The target is an Lrp/AsnC family transcriptional regulator from Paracoccaceae, and the sequence used here may be a single domain of it. The binding site is a largely polar surface formed by helices and their adjoining loops. The binder is an antibody Fv.

Target sequence: MRCVFVQFRCQPGKTYEVANQIYDREVVSELYSTSGEYDLIAKVYIPEDEDVGHWLAEKLFDIPGINRTLTTMTFRAF

Starting design: VH: EVQLVESGGDLVKPGGSLKLSCAASRFTFSRASMSWVRQTPDKRLEWVATIYPFGGLTYYPDSVKGRFTISRDNAKNTLYLQMSSLRSEDTAMYYCARTAQSALMYWGQGTSVTVSS VL: DVVMTQTPLSLPVSLGDQASISCRSSQSVLDSNGKNYLHWYLQKPGQSPKVLMYKASNRASGVSDRFSGSGSGTDFTLKISRVEAEDLGVYFCSQSSQYPITFGAGTKLELK

Here is the predicted structure of the unmutated complex.
């Protein structure tokens, strides 16, 4: 499993609806509301044999109410 | 396996009230969208209510809106359906369900409600 | 409200037959992202309903690959390649594209 962090910028007033849908997809291990440019951050484990961009687009990025995302790949856990 | 166990079904008179419970286990209840669905004596399925984990979001069909209230207690892993102003057409088997992928992915065994004079 | 119409209402079969059940919605259940919010449930005799297929063509966990779902928009089909005794019961389609969530009347799969 590959660990990836995804930040979500939501349409105004839509953060709870997006959070509910993110959990509905059953693909995230942790989800937090955040301050700053983004509204949510998710910790996601992706199968090693999957293309990260395609997997996220299919599993998460079609949720209504998302304005933009930022995906952060990880390399080493400390 | 997800486990959902409904309770509180009873025989009640028209105009009465009843509170159903659904004990949930073997999943993270506080993250789950939960629904009530009923099966009437003619075997048709009717969605009754949905509650989302965040934002206080609840939804009802017109047939029960204003009479039924879905609620949850995340500390007790329990879903509730408070029913009031009960009518004979509310007679059904009431199922607790966990929603995932927008589907009613896991169902309990049901609790029977009969509204009769 | 989106009306869900299932055909046939009763489907008599012999074990080993291929079976096909139709579900039609009065409005499209396809979302703007190309996903169909159409689901199939099976209720075996004396049991609660269980999810069979979600979002038209995805099999739920533990469901045999003898089941397949197809269709888009308003017309959907569930197929069973070889009917087994454990497949007998009532099949319901349901849409979740808009509230209220609605169900078809069911198709009873039963032995001839």
């Amino acid at each position: 499993m590959r660990c990836v962090f995804v930040q979500f910028r939501c349409q105004p007033g839509k953060t709870y609806e997006v959070a509910n849908q993110i959990y509905d997809r059953e693909v995230v291990s942790e989800l937090y509301s955040t301050s700053g440019e983004y509204d949510l951050i998710a910790k996601v484990y992706i199968p090693e044999d999957e293309d990260v961009g395609h997997w996220l687009a299919e599993k998460l990025f079609d949720i209504p109410g998302i304005n933009r995302t930022l995906t952060t790949m990880t390399f080493r856990a400390f | 396996e997800v486990q959902l166990v409904e309770s509180g079904g009873d025989l009640v008179k028209p105009g009465g009230s009843l509170k159903l419970s659904c004990a949930a286990s073997r999943f993270t209840f506080s993250r789950a969208s939960m629904s009530w669905v009923r099966q009437t004596p003619d075997k048709r399925l009717e969605w009754v209510a949905t509650i989302y984990p965040f934002g206080g979001l609840t939804y009802y069909p017109d047939s029960v809106k204003g009479r039924f209230t879905i609620s949850r207690d995340n500390a007790k892993n329990t879903l509730y359906l408070q029913m009031s102003s009960l009518r004979s057409e509310d007679t059904a088997m009431y199922y607790c369900a966990r929603t995932a992928q927008s589907a009613l992915m896991y169902w309990g065994q049901g609790t029977s409600v009969t509204v009769s004079s | 409200d989106v009306v869900m119409t299932q055909t046939p209402l009763s489907l008599p079969v012999s074990l080993g037959d291929q079976a096909s059940i139709s579900c039609r919605s009065s409005q499209s259940v396809l979302d703007s992202n190309g996903k169909n919010y159409l689901h199939w449930y099976l209720q075996k005799p004396g049991q609660s309903p269980k999810v069979l297929m979600y979002k038209a063509s995805n099999r739920a966990s533990g469901v045999s690959d003898r089941f397949s779902g197809s269709g888009s928009g308003t017309d959907f089909t569930l197929k069973i390649s070889r009917v087994e005794a454990e497949d007998l019961g009532v099949y319901f389609c349901s849409q979740s594209s808009q509230y209220p969530i609605t169900f078809g009347a069911g198709t009873k799969l039963e032995l001839k």

Binder residues are marked HC (heavy chain) or LC (light chain) and numbered sequentially along each chain, not by an antibody scheme. Unmarked residues belong to the target. All structures, and all judgements that a mutation strengthens, weakens or preserves binding, are computed rather than measured.

The heavy chain faces the helical stretch from Y16 to R25 and the loop residue E26, while the light chain lies near R25, E58 and D62. Each step mutates the running best, which is initially the starting design.

## Step 1

HC R98->S/HC Q101->M alters two CDR-H3 residues. HC R98 forms a salt bridge with E26, and HC Q101 hydrogen-bonds to D24 and to the backbone of R25, against which it also rests. The variant is predicted to bind far less tightly than the running best and is set aside. It cannot be placed reliably on the target. Losing the charge that pairs with E26 is a plausible cause, although the two mutations are not separated.

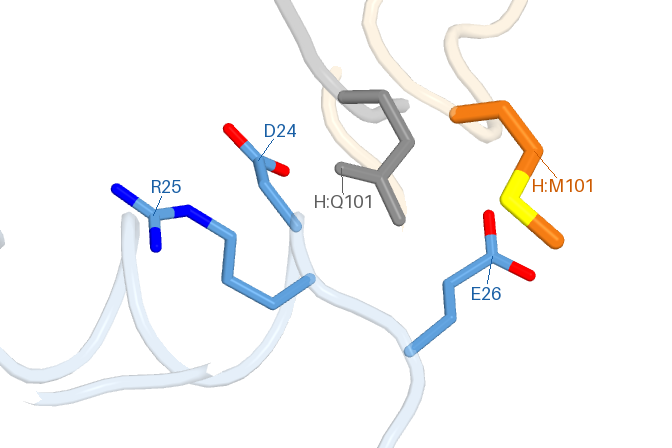
HC Q101->M is shown near D24, R25 and E26, with the old side chain gray, the new one orange and target residues blue. Throughout, dashed lines are the polar contacts of just the one model drawn; the description keeps to bonds found in a majority of the models.

## Step 2

In HC R31->H/HC Y52->R, the CDR-H1 arginine being replaced lies against Y23 and hydrogen-bonds to the S29 backbone, and the CDR-H2 tyrosine rests on N20. If these mutations are made, the binder is expected to bind worse, so neither is kept. HC H31 contacts and hydrogen-bonds to Y23, and HC R52 still meets N20. Elsewhere, HC Q101 loses a hydrogen bond to D24 and LC K35 loses its bond to the E58 backbone, suggesting a small shift of the whole interface.

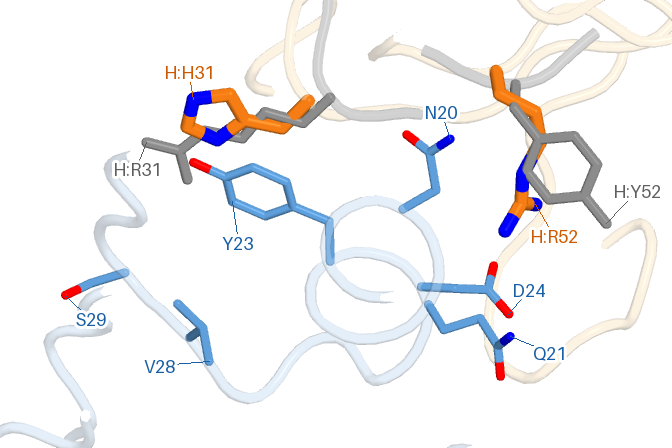
HC R31->H/HC Y52->R is shown with N20, Q21, Y23, D24, V28 and S29.

## Step 3

HC R98->M/LC K35->Y removes a positive charge from each chain. HC R98 pairs with E26, while LC K35, in CDR-L1, pairs with D62, bonds to the E58 backbone and sits near the similarly charged R25. The predicted effect on binding is a large reduction, and the running best stands. No dependable complex emerges. Any relief of repulsion from R25 is probably outweighed by the loss of salt bridges to this acidic surface.

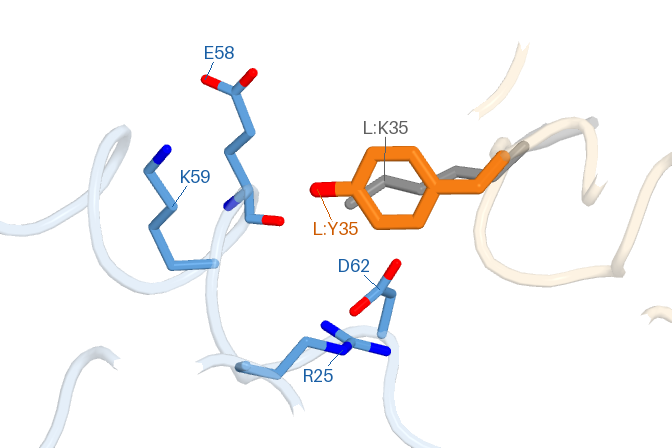
LC K35->Y is overlaid on the earlier design's pose, beside R25, E58, K59 and D62.

## Step 4

HC R31->H is now made alone, replacing the arginine that touches Y23 and the S29 backbone. The modelled complex is about as tight as that of the running best, which is retained. Histidine stays against Y23 and trades the bond to S29 for one to Y23. Arginine therefore seems dispensable here, and the decline in step 2 more likely stems from HC Y52->R or the combination.

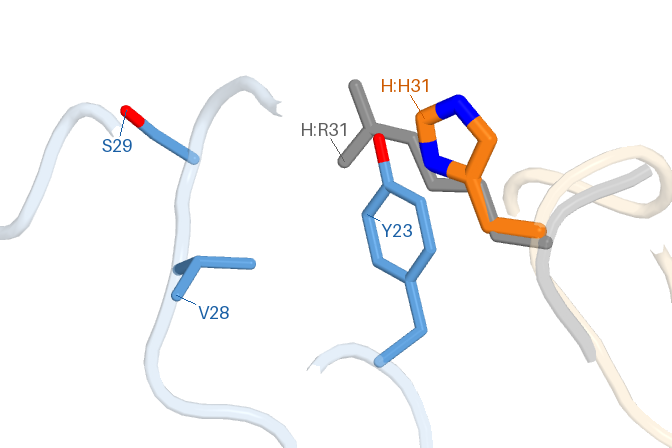
HC R31->H is shown with Y23, V28 and S29.

## Step 5

HC R31->M/HC F54->W changes the same arginine together with a CDR-H2 phenylalanine. HC F54 nestles among Y16, A19, N20 and Y23, and its backbone hydrogen-bonds to N20. With these mutations, the binder is predicted to bind far worse, and they are dropped. The variant's position on the target is uncertain. Since position 31 accepts histidine, suspicion falls on the tryptophan, which may be too large for the space along the helix.

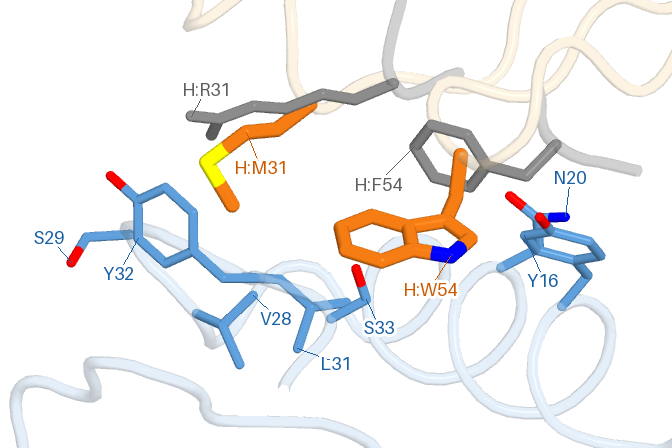
HC R31->M/HC F54->W is shown with Y16, N20, V28, S29, L31, Y32 and S33.

## Step 6

HC G55->N/HC Y59->K mutates CDR-H2 residues that only graze Y16 and E17, respectively. The computed effect, judged against the running best, is a large reduction in binding, so the pair is rejected. No trustworthy pose is obtained, and such light contacts do not explain the result. Glycine may allow a loop shape that positions the neighboring HC F54.

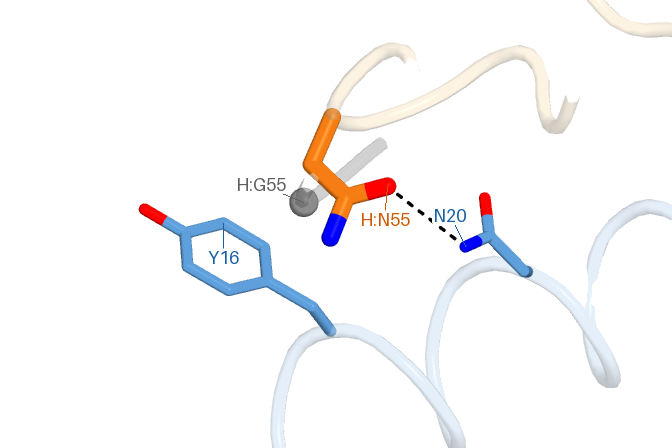
HC G55->N is shown near Y16 and N20.

## Step 7

HC Y52->F/LC N33->L removes the hydroxyl from the ring resting on N20 and replaces a CDR-L1 asparagine that touches D62 and hydrogen-bonds to its backbone. The variant is predicted to bind less tightly than the running best and is not adopted. HC F52 remains on N20 and LC L33 on D62, but the hydrogen bond is gone. Leucine may give up that bond without gaining compensating contact, though either mutation could contribute.

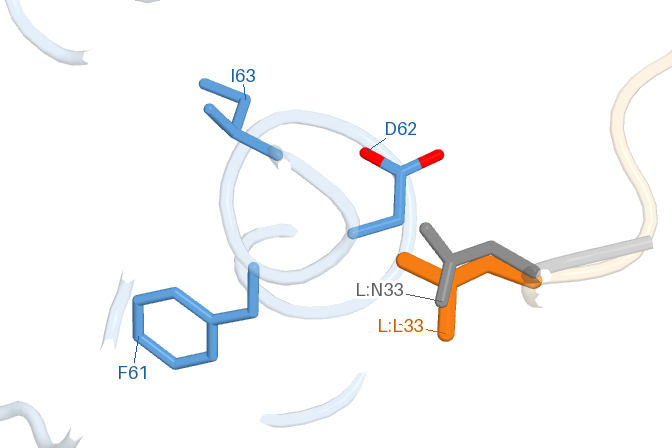
LC N33->L is shown with F61, D62 and I63.

## Step 8

HC F54->Q/HC Y59->K replaces the ring lodged among Y16, A19, N20 and Y23, along with the tyrosine at the edge of E17. If both are made, binding is expected to be far worse, and the running best is unchanged. The model finds no convincing arrangement for the complex. A flexible, polar glutamine probably substitutes poorly for the buried ring, but HC Y59->K also appears in step 6 and could account for both results.

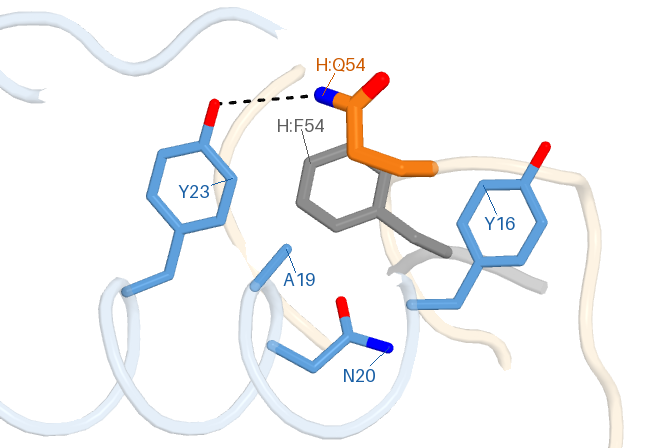
HC F54->Q is shown with Y16, A19, N20 and Y23.

## Step 9

HC S102->G/LC N33->Q changes a CDR-H3 serine whose backbone bonds to D24 and lengthens the asparagine that bonds to the D62 backbone. The predicted effect is a reduction in binding, so neither is carried forward. HC G102 preserves the backbone bond, whereas LC Q33 touches D62 without hydrogen-bonding to it. The longer amide may be out of register, or glycine may loosen CDR-H3.

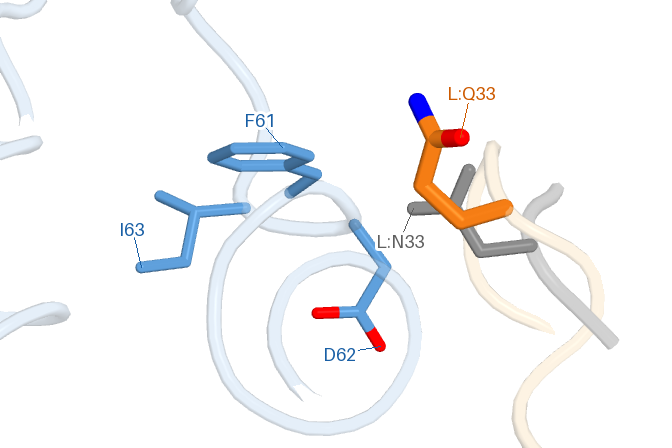
LC N33->Q is shown with F61, D62 and I63.

## Step 10

HC Y52->D/LC Y37->L replaces the tyrosine resting on N20 and a CDR-L1 tyrosine that just brushes R25. The variant is computed to bind far less tightly than the running best and is discarded. Its binding mode is unresolved. Aspartate offers little surface to N20 and adds negative charge near an already acidic helix, although the light-chain mutation may also matter.

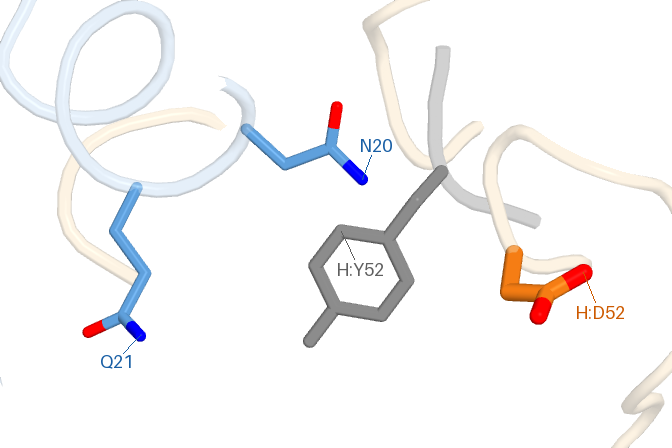
HC Y52->D is shown near N20 and Q21.

## Step 11

HC P53->Q/HC Y106->K alters a CDR-H2 proline that lies against N20 and a CDR-H3 tyrosine in marginal contact with E26. With this pair, the binder is predicted to bind far worse, and the running best remains. The variant has no well-defined placement, even though lysine might have complemented E26. The rigid proline may be needed to hold HC Y52 and HC F54 against the helix, but its role is not isolated.

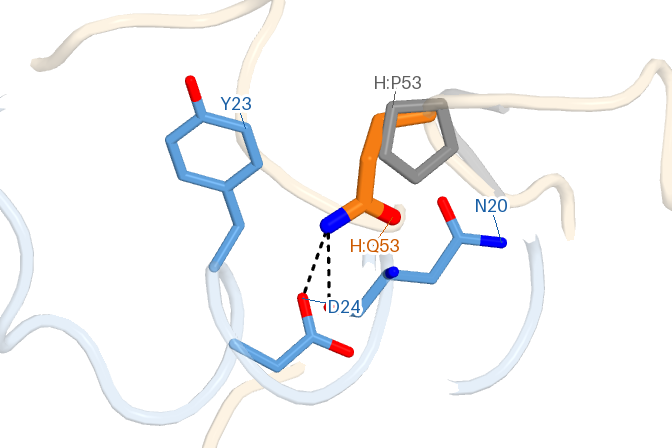
HC P53->Q is shown with N20, Y23 and D24.

## Step 12

HC R31->I/HC Q101->N replaces the arginine contacting Y23 and S29 and shortens the glutamine contacting D24 and R25. The predicted effect on binding is an improvement, and this variant becomes the running best. HC I31 rests on Y23 without bonding to S29, and HC N101 keeps the backbone hydrogen bonds to D24 while releasing R25. Isoleucine may suit the tyrosine ring, and the shorter amide may sit more easily beside the target loop. The gain cannot be assigned to either alone.

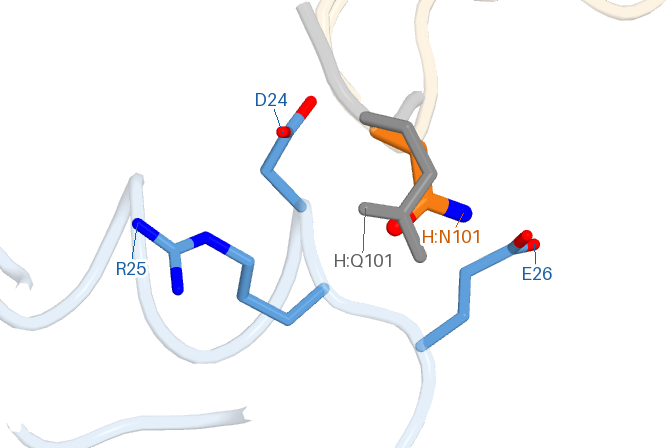
HC Q101->N is shown with D24, R25 and E26.

## Step 13

HC Y106->Q replaces the tyrosine on the fringe of E26. The variant is predicted to bind more tightly than the running best and takes its place. HC Q106 makes no persistent contact with the target, but HC N101 gains a hydrogen bond to E26. The benefit thus appears indirect: removing the ring may let E26 and CDR-H3 settle together. This also suggests that loss of the tyrosine does not by itself explain step 11.

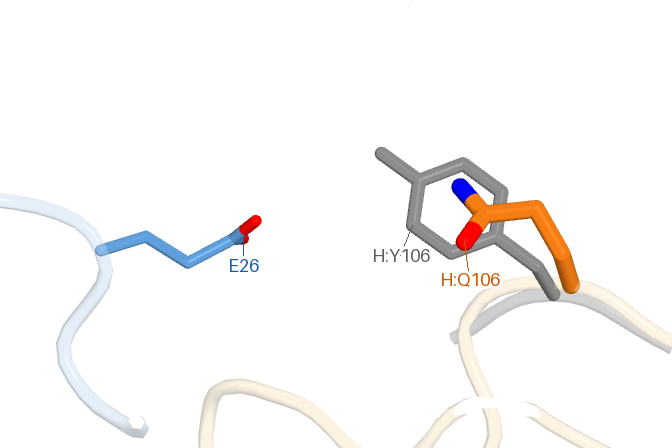
HC Y106->Q is shown near E26.

## Step 14

HC I31->F/LC D31->N enlarges the residue on Y23 and neutralizes a CDR-L1 aspartate close to the negatively charged D62. If these mutations are made, the binder is expected to bind worse, so both are left behind. HC F31 still lies on Y23, and LC N31 has no lasting target contact. The contacts do not explain the decline, since removing a repulsion would ordinarily help. The phenyl ring may fit less well, or the aspartate may support its own loop.

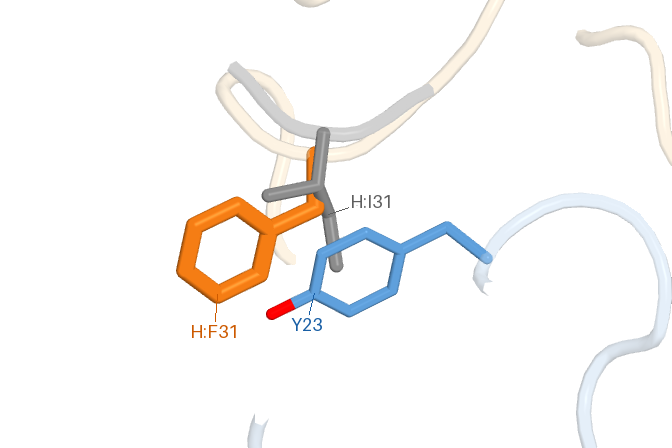
HC I31->F is shown beside Y23.

## Step 15

HC T99->Q lengthens a CDR-H3 residue that only skims D24. The computed effect is essentially neutral, and the running best keeps its threonine. Glutamine touches D24 just as lightly, so this side chain probably contributes little to the interface.

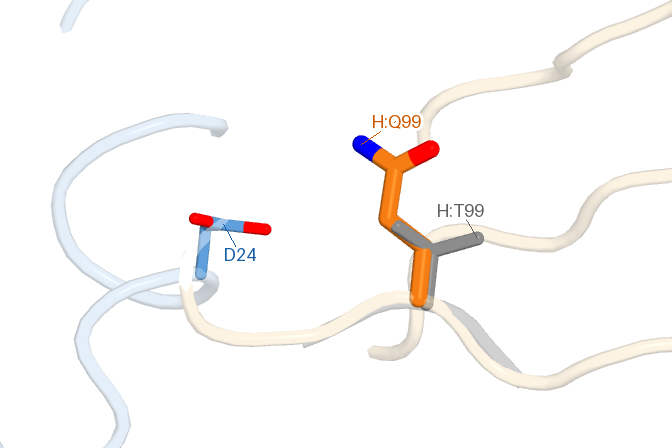
HC T99->Q is shown near D24.

## Step 16

HC Y52->N exchanges the ring resting on N20 for a small amide. The variant is predicted to bind far less tightly than the running best and is not kept. It cannot be positioned with any certainty. As this is a single mutation, it points directly to position 52. Together with the arginine and aspartate variants, it suggests that a broad, flat surface against N20 matters more than a polar partner.

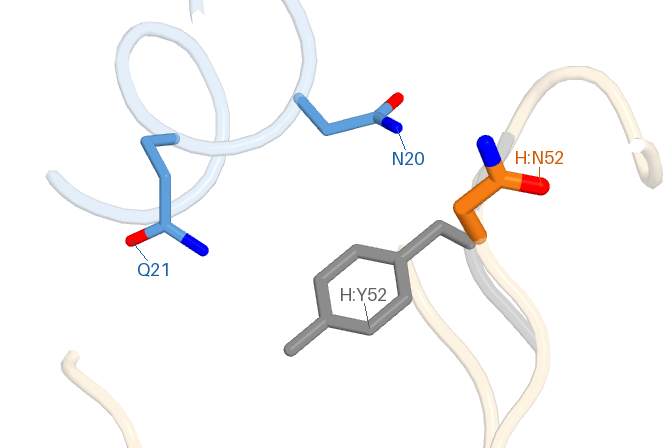
HC Y52->N is overlaid on the earlier design's pose, beside N20 and Q21.

## Step 17

HC Y52->F/LC N33->Y removes the hydroxyl from the ring on N20 and replaces the CDR-L1 asparagine, which in the running best touches D62 but no longer hydrogen-bonds to it. With both mutations, the binder is predicted to bind better, and the variant becomes the running best. HC F52 stays on N20, while LC Y33 spreads across D62, I63 and P64. LC K35 no longer lies close to R25.

The tyrosine's reach onto nonpolar loop residues, which neither leucine nor glutamine achieves, is the likely advantage. Step 7 also contains HC Y52->F and so supports this reading, although its different background prevents a clean attribution.

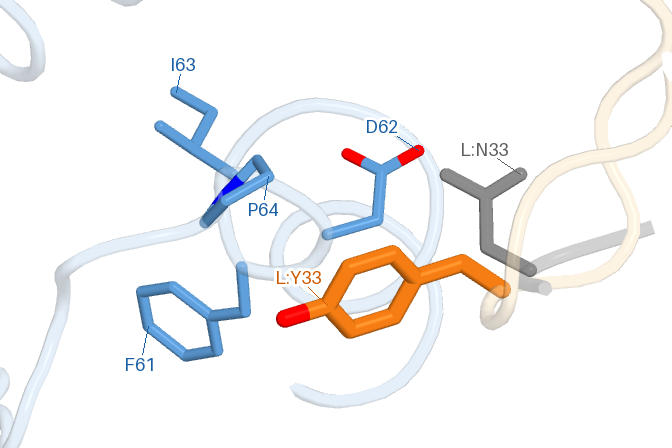
LC N33->Y is shown with F61, D62, I63 and P64.

## Final design and target preferences

The best design overall is that of step 17, which carries HC R31->I/HC Y52->F/HC Q101->N/HC Y106->Q/LC N33->Y. It is predicted to bind far better than the starting design, and its interface is modelled with confidence.

Final design: VH: EVQLVESGGDLVKPGGSLKLSCAASRFTFSIASMSWVRQTPDKRLEWVATIFPFGGLTYYPDSVKGRFTISRDNAKNTLYLQMSSLRSEDTAMYYCARTANSALMQWGQGTSVTVSS VL: DVVMTQTPLSLPVSLGDQASISCRSSQSVLDSYGKNYLHWYLQKPGQSPKVLMYKASNRASGVSDRFSGSGSGTDFTLKISRVEAEDLGVYFCSQSSQYPITFGAGTKLELK

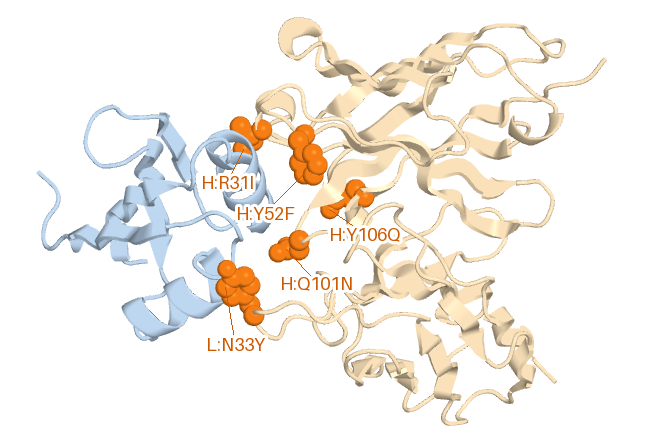
The whole final complex is shown with the target pale blue, the binder pale orange and side chains that differ from the start as orange spheres.

Along the helix from Y16 to Y23, the predictions favor ring-shaped and nonpolar side chains. An aromatic residue at HC 52, HC P53 and HC F54 together surround N20, with HC F54 also reaching Y16 and Y23. HC I31 covers Y23, where histidine is also tolerated, and HC L57 meets E17.

At the acidic residues, they favor hydrogen bonds and positive charge. The backbones of HC N101 and HC S102 hold D24. E26 is served by HC R98, HC A100 and HC N101, helped by glutamine in place of tyrosine at HC 106. LC K35 forms salt bridges with E58 and D62, and the neighboring loop through P64 appears to suit a broad ring such as LC Y33. LC K55 remains near the like-charged R25 and is untested.

The clearest substitution to avoid is a small polar residue at HC 52. On the weaker evidence of paired mutations, the predictions also disfavor a charge at that position, removal of HC R98 or LC K35, leucine or glutamine at LC 33, and changes to HC P53, HC F54, HC G55 or HC Y59.